Designing a nanobody against an EthD domain-containing protein from Sphingomonas

The target sequence is: MMVTMTVLYPYDAEKPFDEAYFTATHVPLLKEVWGDAVTVVSVHHALAGLSGDPAFSTIAQVDFASMEAFQQAMAQPRSAEVQGDVVNYSGVVPQVQLSRKVA

The starting nanobody, numbered sequentially along its chain, is: EVQLQESGGGLVQAGGSLRLSCAASGRTSSIVGMGWFRQAPGKEREFVAEIFPRDGDTYYADSVKGRFTISRDNAKNTVYLQMNSLKPEDTAVYYCAALVKGGFFYIYWGQGTQVTVSS

Every structure here, and the effect of every sequence change, is a computed prediction rather than a measurement.

The first trial makes three substitutions in the nanobody: Phe52→Trp and Pro53→Val in CDR2, and Gly103→Tyr in CDR3. The modelled interaction gets stronger. Trp52 keeps phenylalanine's contact with the target's Leu98 but loses the one with Met67, while Val53 makes no steady contact and Tyr103 only grazes the target's Gln83. The larger change is a shift in pose: the nanobody's Phe104 now reaches the target's Trp34 and Met74, and the backbone of its Gly102 hydrogen-bonds to Gln83. Better seating of CDR3 may explain the gain, though no single substitution can be credited. All three are carried forward as the baseline.

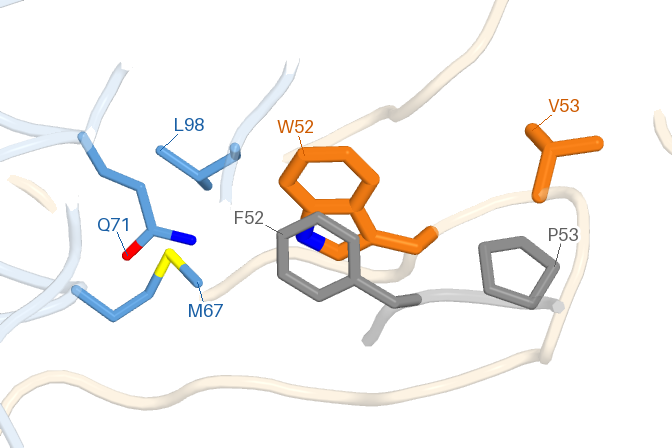
Phe52→Trp and Pro53→Val near the target's Met67, Gln71 and Leu98, with old side chains in gray, new ones in orange and target residues in blue. The close-ups each come from a single predicted structure, whose polar contacts are dashed; some don't hold up in repeat predictions, and the text doesn't count them.

Next come Tyr103→Phe, Phe104→Trp and Phe105→Trp, all in CDR3. They are predicted to destabilize the complex greatly, and no reliable pose emerges. In the baseline, Phe104 lies against the target's Met5, Trp34, Met74, Val82 and Gln83, and Phe105 against Met74, Ser79, Ala80 and Gln83. Tryptophan keeps the aromatic character, but two larger rings side by side may be more than this surface can accommodate.

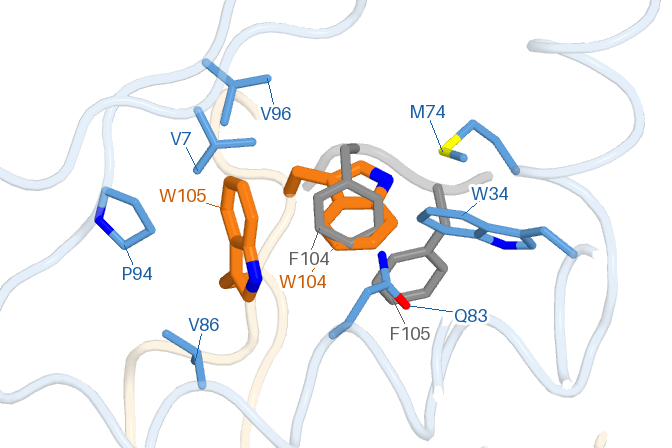
Phe104→Trp and Phe105→Trp, with target residues including Trp34, Met74, Gln83 and Val96.

With Phe104→Pro and Phe105→Gly, the modelled interaction becomes far weaker, again without a dependable pose. Both rings that covered the target's Met74 and its neighbours are gone. Proline also restricts the backbone and lacks an amide hydrogen, which could disturb the hydrogen bond between position 104 and the target's Gln83.

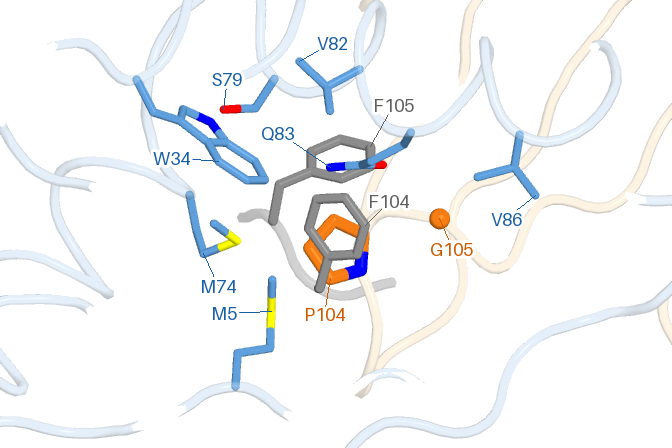
Phe104→Pro and Phe105→Gly beside the target's Met5, Trp34, Met74 and Gln83.

Tyr103→Ile, tried alone, is predicted to destabilize the complex severely. Isoleucine packs against the target's Gln83, which tyrosine only brushed, and the pose shifts. That closer contact does not explain the loss. One possibility is that position 103 matters more for the shape of the loop than for what it touches.

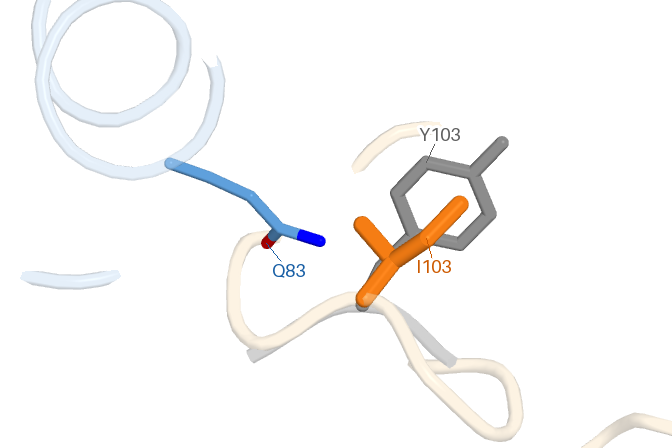
Tyr103→Ile next to the target's Gln83.

The following trial, Phe105→Leu, greatly weakens the modelled interaction. The nanobody no longer settles into a credible position. Leucine is hydrophobic too, so hydrophobicity alone seems insufficient here. The flat phenyl ring may simply fit best along the target's Met74 and the helical stretch holding Ser79, Ala80 and Gln83.

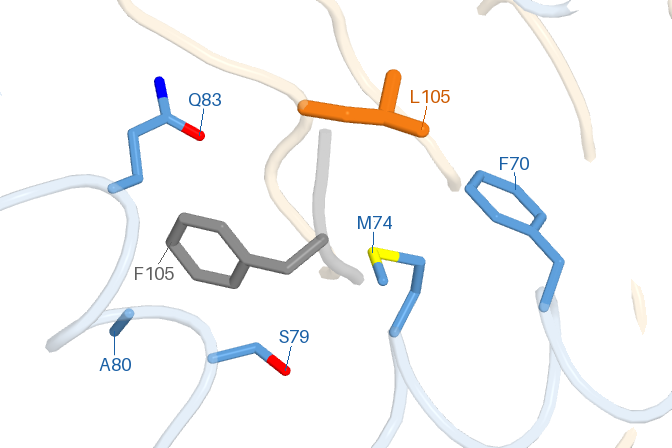
Phe105→Leu laid onto the baseline pose, with the target's Phe70, Met74, Ser79, Ala80 and Gln83.

In CDR2, Tyr59→Ser is predicted to leave the complex much less stable. Tyrosine rests on the target's Met67, whereas serine ends up against Pro77 in a different pose altogether. Aromatic rings pair well with methionine's polarizable side chain, and losing this pairing may remove an anchor that orients the nanobody.

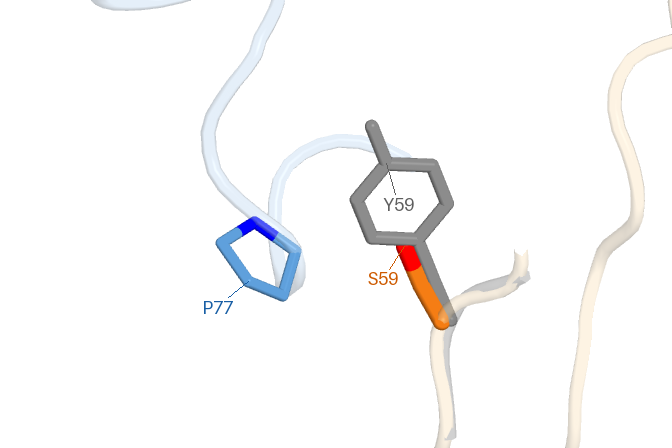
Tyr59→Ser near the target's Pro77, with the baseline nanobody laid onto the new pose.

Gly33→Ala in CDR1, Arg54→Leu in CDR2 and Tyr103→Pro in CDR3 are tried together. The modelled interaction weakens sharply, and the pose becomes uncertain. The original residues at 33 and 54 have no steady target contact, and Tyr103 has very little, so lost packing offers no explanation. Proline might distort CDR3, but its effect cannot be separated from the others.

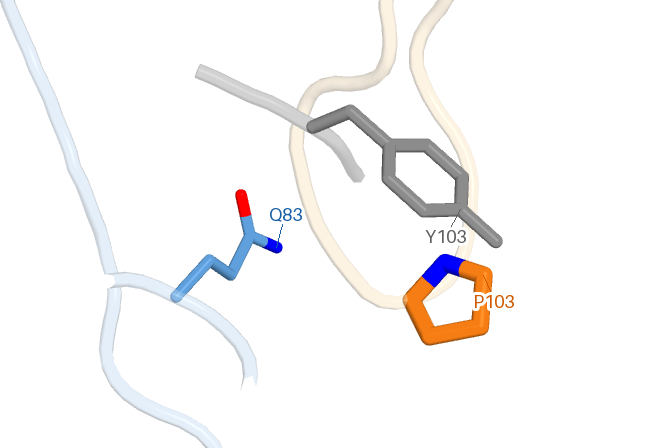
Tyr103→Pro laid onto the baseline pose, beside the target's Gln83.

Tyr106→Phe removes a single hydroxyl from CDR3. The predicted destabilization is large, and no trustworthy pose remains. Tyr106 packs against the target's Gln71, Met74 and Ala75 and forms a backbone-to-backbone hydrogen bond with Met74. Phenylalanine could in principle do all of this, so the contacts do not reveal why the hydroxyl matters.

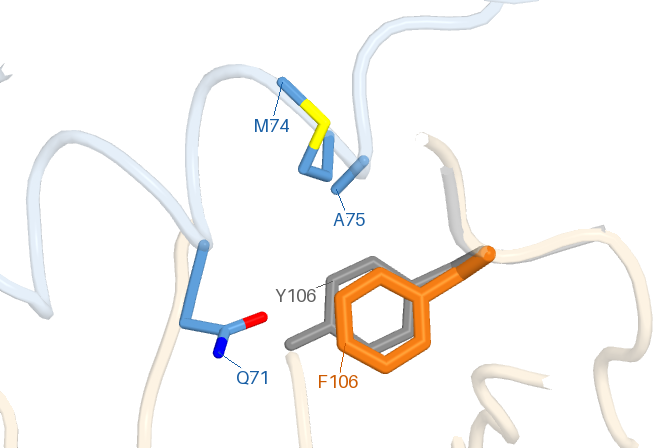
Tyr106→Phe with the target's Gln71, Met74 and Ala75.

Combining Tyr59→Asn, Gly102→Asn and Tyr103→Leu makes the modelled interaction far weaker and leaves the nanobody without a convincing placement. The ring that lay on the target's Met67 is lost, as is the tyrosine at 103, and separate substitutions at each have already been costly. Asparagine at 102 may also alter the backbone that hydrogen-bonds to the target's Gln83.

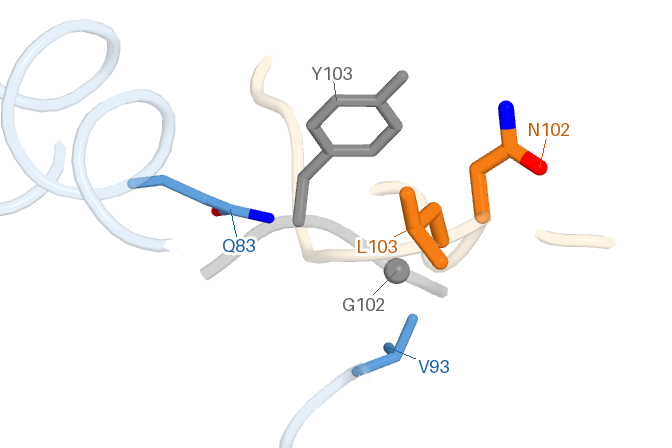
Tyr103→Leu and Gly102→Asn laid onto the baseline pose, near the target's Gln83 and Val93.

The next trial pairs Tyr59→Trp with Lys101→Glu in CDR3. This is predicted to stabilize the complex. Tryptophan retains the contact with the target's Met67 and extends to Met1, while neither lysine nor glutamate at 101 touches the target steadily. A broader ring bridging the methionines is a plausible cause, consistent with the poor showing of serine and asparagine at 59, though the charge reversal could also contribute. Both substitutions join the baseline.

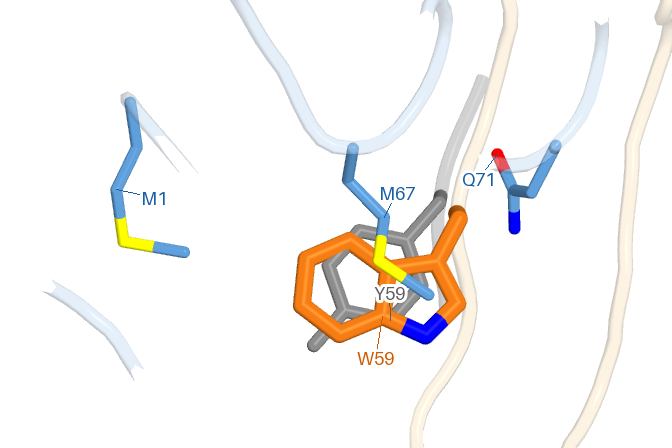
Tyr59→Trp with the target's Met1, Met67 and Gln71.

On this new baseline, Tyr103→Arg and Phe105→Trp weaken the modelled interaction considerably. Arg103 packs against the target's Gln83, and Trp105 keeps Met74, Ala80 and Gln83 but loses Ser79. In the nanobody's framework, Arg45 loses a hydrogen bond to the backbone of the target's Ala75, and Asp62 loses its backbone hydrogen bond with Glu68. Changes in CDR3 thus appear to loosen distant parts of the interface.

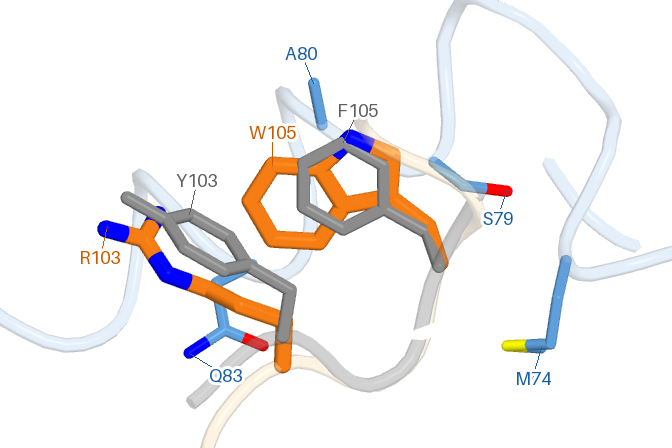
Phe105→Trp and Tyr103→Arg beside the target's Met74, Ser79, Ala80 and Gln83.

Gly102→Asp with Tyr106→Leu is predicted to be strongly destabilizing. Asp102 hydrogen-bonds to the target's Gln83 and packs against it, but the pose shifts, and Leu106 sits by Ala80 and Gln83, away from tyrosine's place on Gln71, Met74 and Ala75. The nanobody's Phe104 leaves Trp34, and the same framework hydrogen bonds break. New contacts with the target's Phe70, Val86 and Val96 apparently cannot compensate.

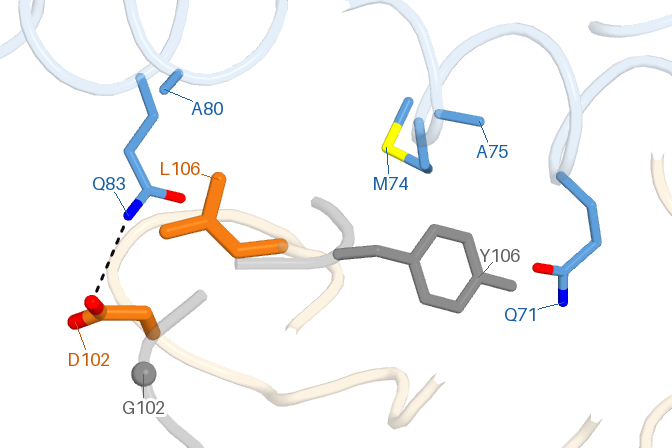
Gly102→Asp and Tyr106→Leu with the target's Gln71, Met74, Ala75, Ala80 and Gln83.

Glu50→Asp in CDR2 is then tested with Tyr103→His and Tyr106→Trp. The modelled interaction gets much weaker. Locally, little looks amiss: Asp50 still hydrogen-bonds to the target's Gln71, His103 packs against Gln83, and Trp106 keeps tyrosine's contacts while adding a hydrogen bond to Gln71. Elsewhere, the nanobody's Phe37 loses Gln71, its Phe104 loses Val82, and its Arg45 loses the bond to Ala75. The surrounding fit may count for more than an extra hydrogen bond.

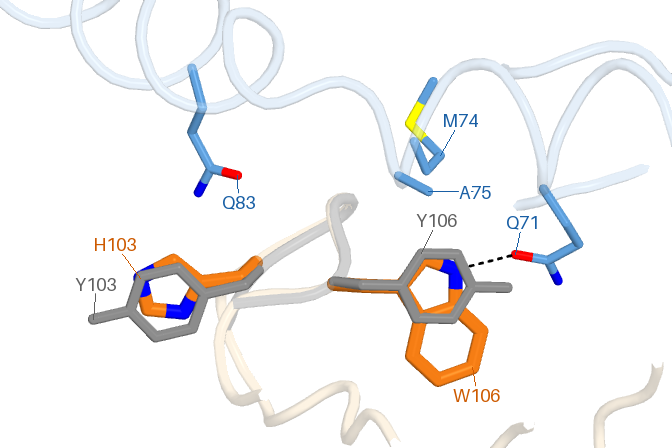
Tyr106→Trp and Tyr103→His near the target's Gln71, Met74, Ala75 and Gln83.

A large predicted destabilization follows Phe105→Pro and Tyr106→Arg. The pose shifts, leaving Pro105 against the target's Val96 with a backbone hydrogen bond to Gln83, and Arg106 without a steady partner. The nanobody's Phe104 loses Trp34 and gains Val86. Without these neighbouring rings, the loop seems unable to hold its place around the target's Met74.

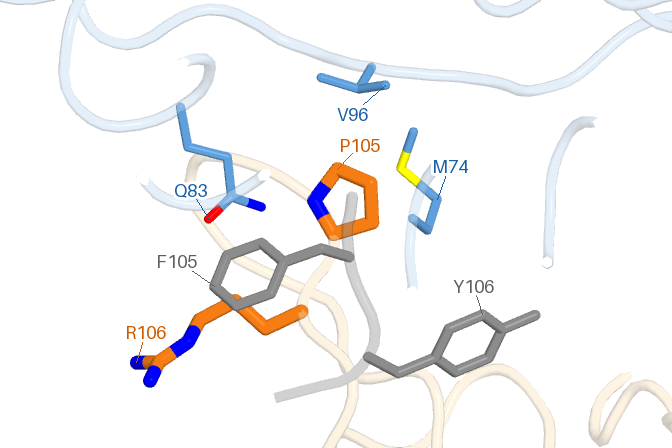
Phe105→Pro and Tyr106→Arg near the target's Met74, Gln83 and Val96, with the baseline nanobody laid onto the new pose.

Another trial combines Gly102→Asn, Phe105→Trp and Tyr106→Arg. Here the modelled interaction is far weaker, with no reliable pose to inspect. Each substitution has appeared in an earlier unfavorable combination, and together they alter the residues that meet the target from Gln71 to Gln83. Their individual shares of the loss are unknown.

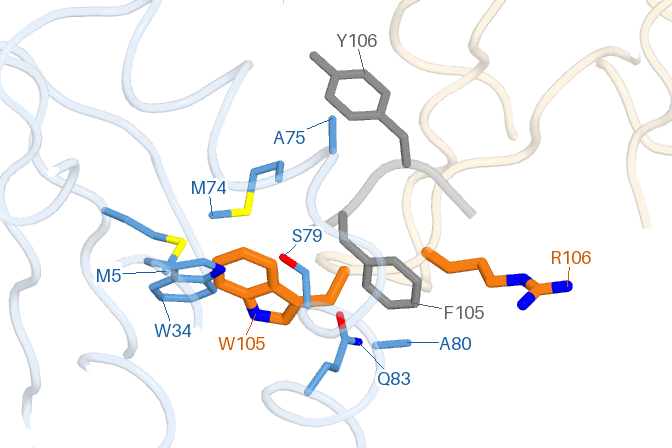
Phe105→Trp and Tyr106→Arg laid onto the baseline pose, with target residues including Met74, Ala75, Ala80 and Gln83.

Val53→Phe and Tyr106→Glu are predicted to destabilize the complex markedly. Position 53 stays clear of the target, while Glu106 gives up tyrosine's contacts and merely skims the target's Gln83. The pose shifts, and the nanobody's Gly102 loses its hydrogen bond to Gln83. A charged, flexible side chain is probably a poor replacement for a ring lying on the target's Met74 and Ala75.

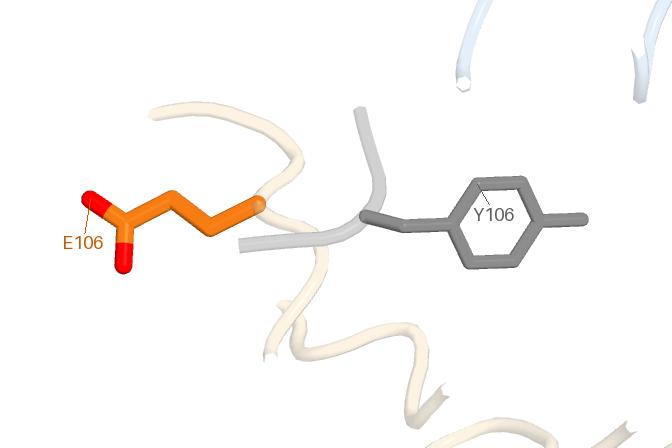
Tyr106→Glu with the baseline nanobody laid onto the new pose and no target residue close enough to draw.

Gly33→Ser, alone in CDR1, strengthens the modelled interaction. Neither glycine nor serine makes steady contact with the target, so the contacts do not account for the gain. Any benefit is presumably indirect, perhaps through support for the neighbouring loops. Alanine was tried here only alongside other changes and offers no clean comparison. Ser33 enters the baseline.

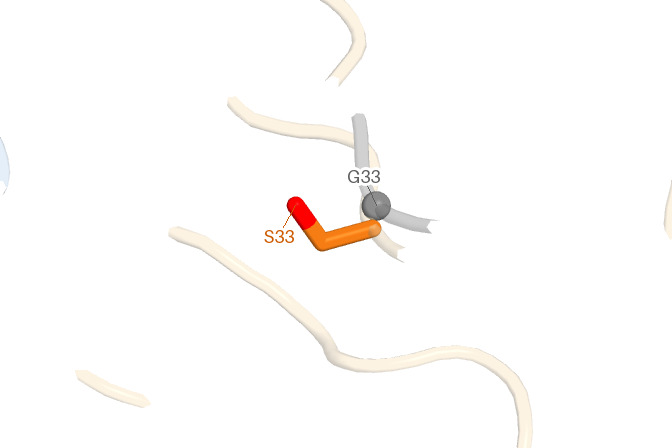
Gly33→Ser, with no target residue close enough to draw.

With Phe104→Val and Tyr106→His, the complex is predicted to be much less stable. Valine packs only against the target's Gln83, giving up Met5, Trp34, Met74 and Val82, and histidine finds no lasting contact. As the pose shifts, the nanobody's Phe105 also leaves Met74 and Ser79. This suggests that the rings at 104 to 106 hold one another in position.

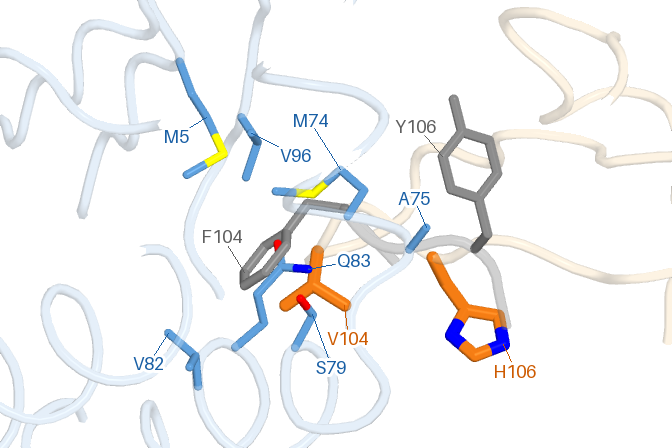
Phe104→Val and Tyr106→His with target residues including Met5, Met74, Ala75, Val82 and Gln83.

Phe104→Glu, on its own, makes the modelled interaction far weaker. Glutamate has only glancing contact with the target's Tyr9, Gln83 and Val96. The pose shifts, the nanobody's Phe105 comes off Ser79 and Ala80, and its Gly102 loses the bond to Gln83. The hydrophobic site that held phenylalanine would be a costly place to bury a carboxylate, which probably explains the rearrangement.

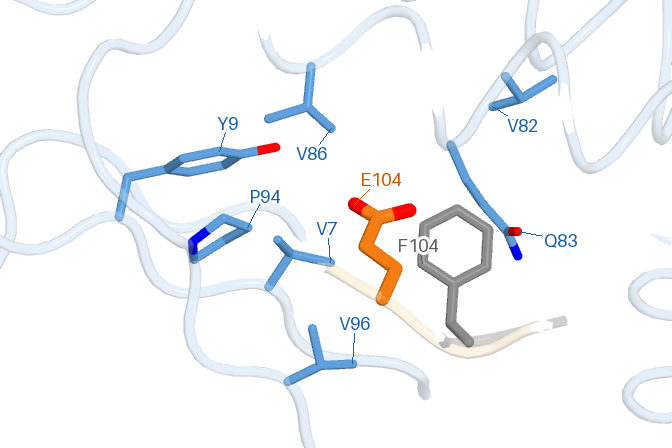
Phe104→Glu with target residues including Tyr9, Val82, Gln83 and Val96.

The best design overall is the baseline carrying Gly33→Ser, Phe52→Trp, Pro53→Val, Tyr59→Trp, Lys101→Glu and Gly103→Tyr. Its modelled interaction is far stronger than the starting nanobody's, and its interface is predicted with confidence.

Its sequence is: EVQLQESGGGLVQAGGSLRLSCAASGRTSSIVSMGWFRQAPGKEREFVAEIWVRDGDTWYADSVKGRFTISRDNAKNTVYLQMNSLKPEDTAVYYCAALVEGYFFYIYWGQGTQVTVSS

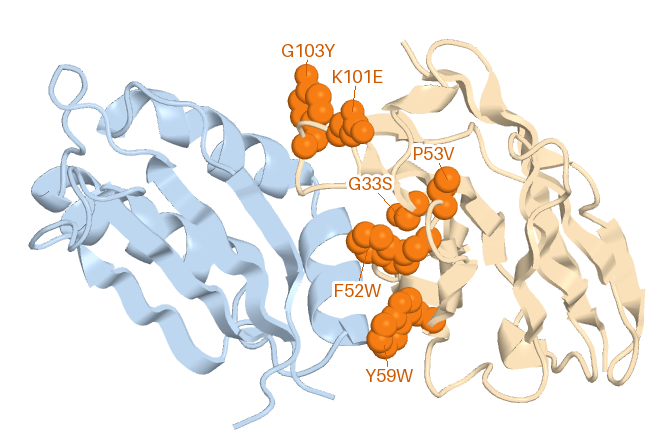
The final complex, with the target in pale blue, the nanobody in pale orange and side chains that differ from the start as orange spheres.

The predictions favor a binder that presents a run of aromatic residues from CDR3. Phe104 occupies the hydrophobic site formed by the target's Met5, Trp34, Met74 and Val82. Phe105 lies along Met74, Ser79 and Ala80, and Tyr106 covers Gln71, Met74 and Ala75. The backbones of Gly102 and Phe104 hydrogen-bond to the target's Gln83, and that of Tyr106 to Met74. Tyrosine is also favored at 103, despite touching so little.

In CDR2, the predictions favor large rings, with Trp59 on the target's Met1 and Met67 and Trp52 on Met67 and Leu98, although each arrived with other substitutions. Glu50 supplies a hydrogen bond to the target's Gln71, and Ser33 in CDR1 helps without touching the target. The framework's Phe37, Phe47 and Trp109 pack along the target helix from Glu68 to Ala75, but were never varied.

The predictions disfavor a small polar residue at 59, a negative charge at 104, and even conservative changes at 105 and 106. Every variant that altered positions 102 to 106 after the first trial had a much weaker modelled interaction, including those that gained contacts, so a new contact is best weighed against what it displaces.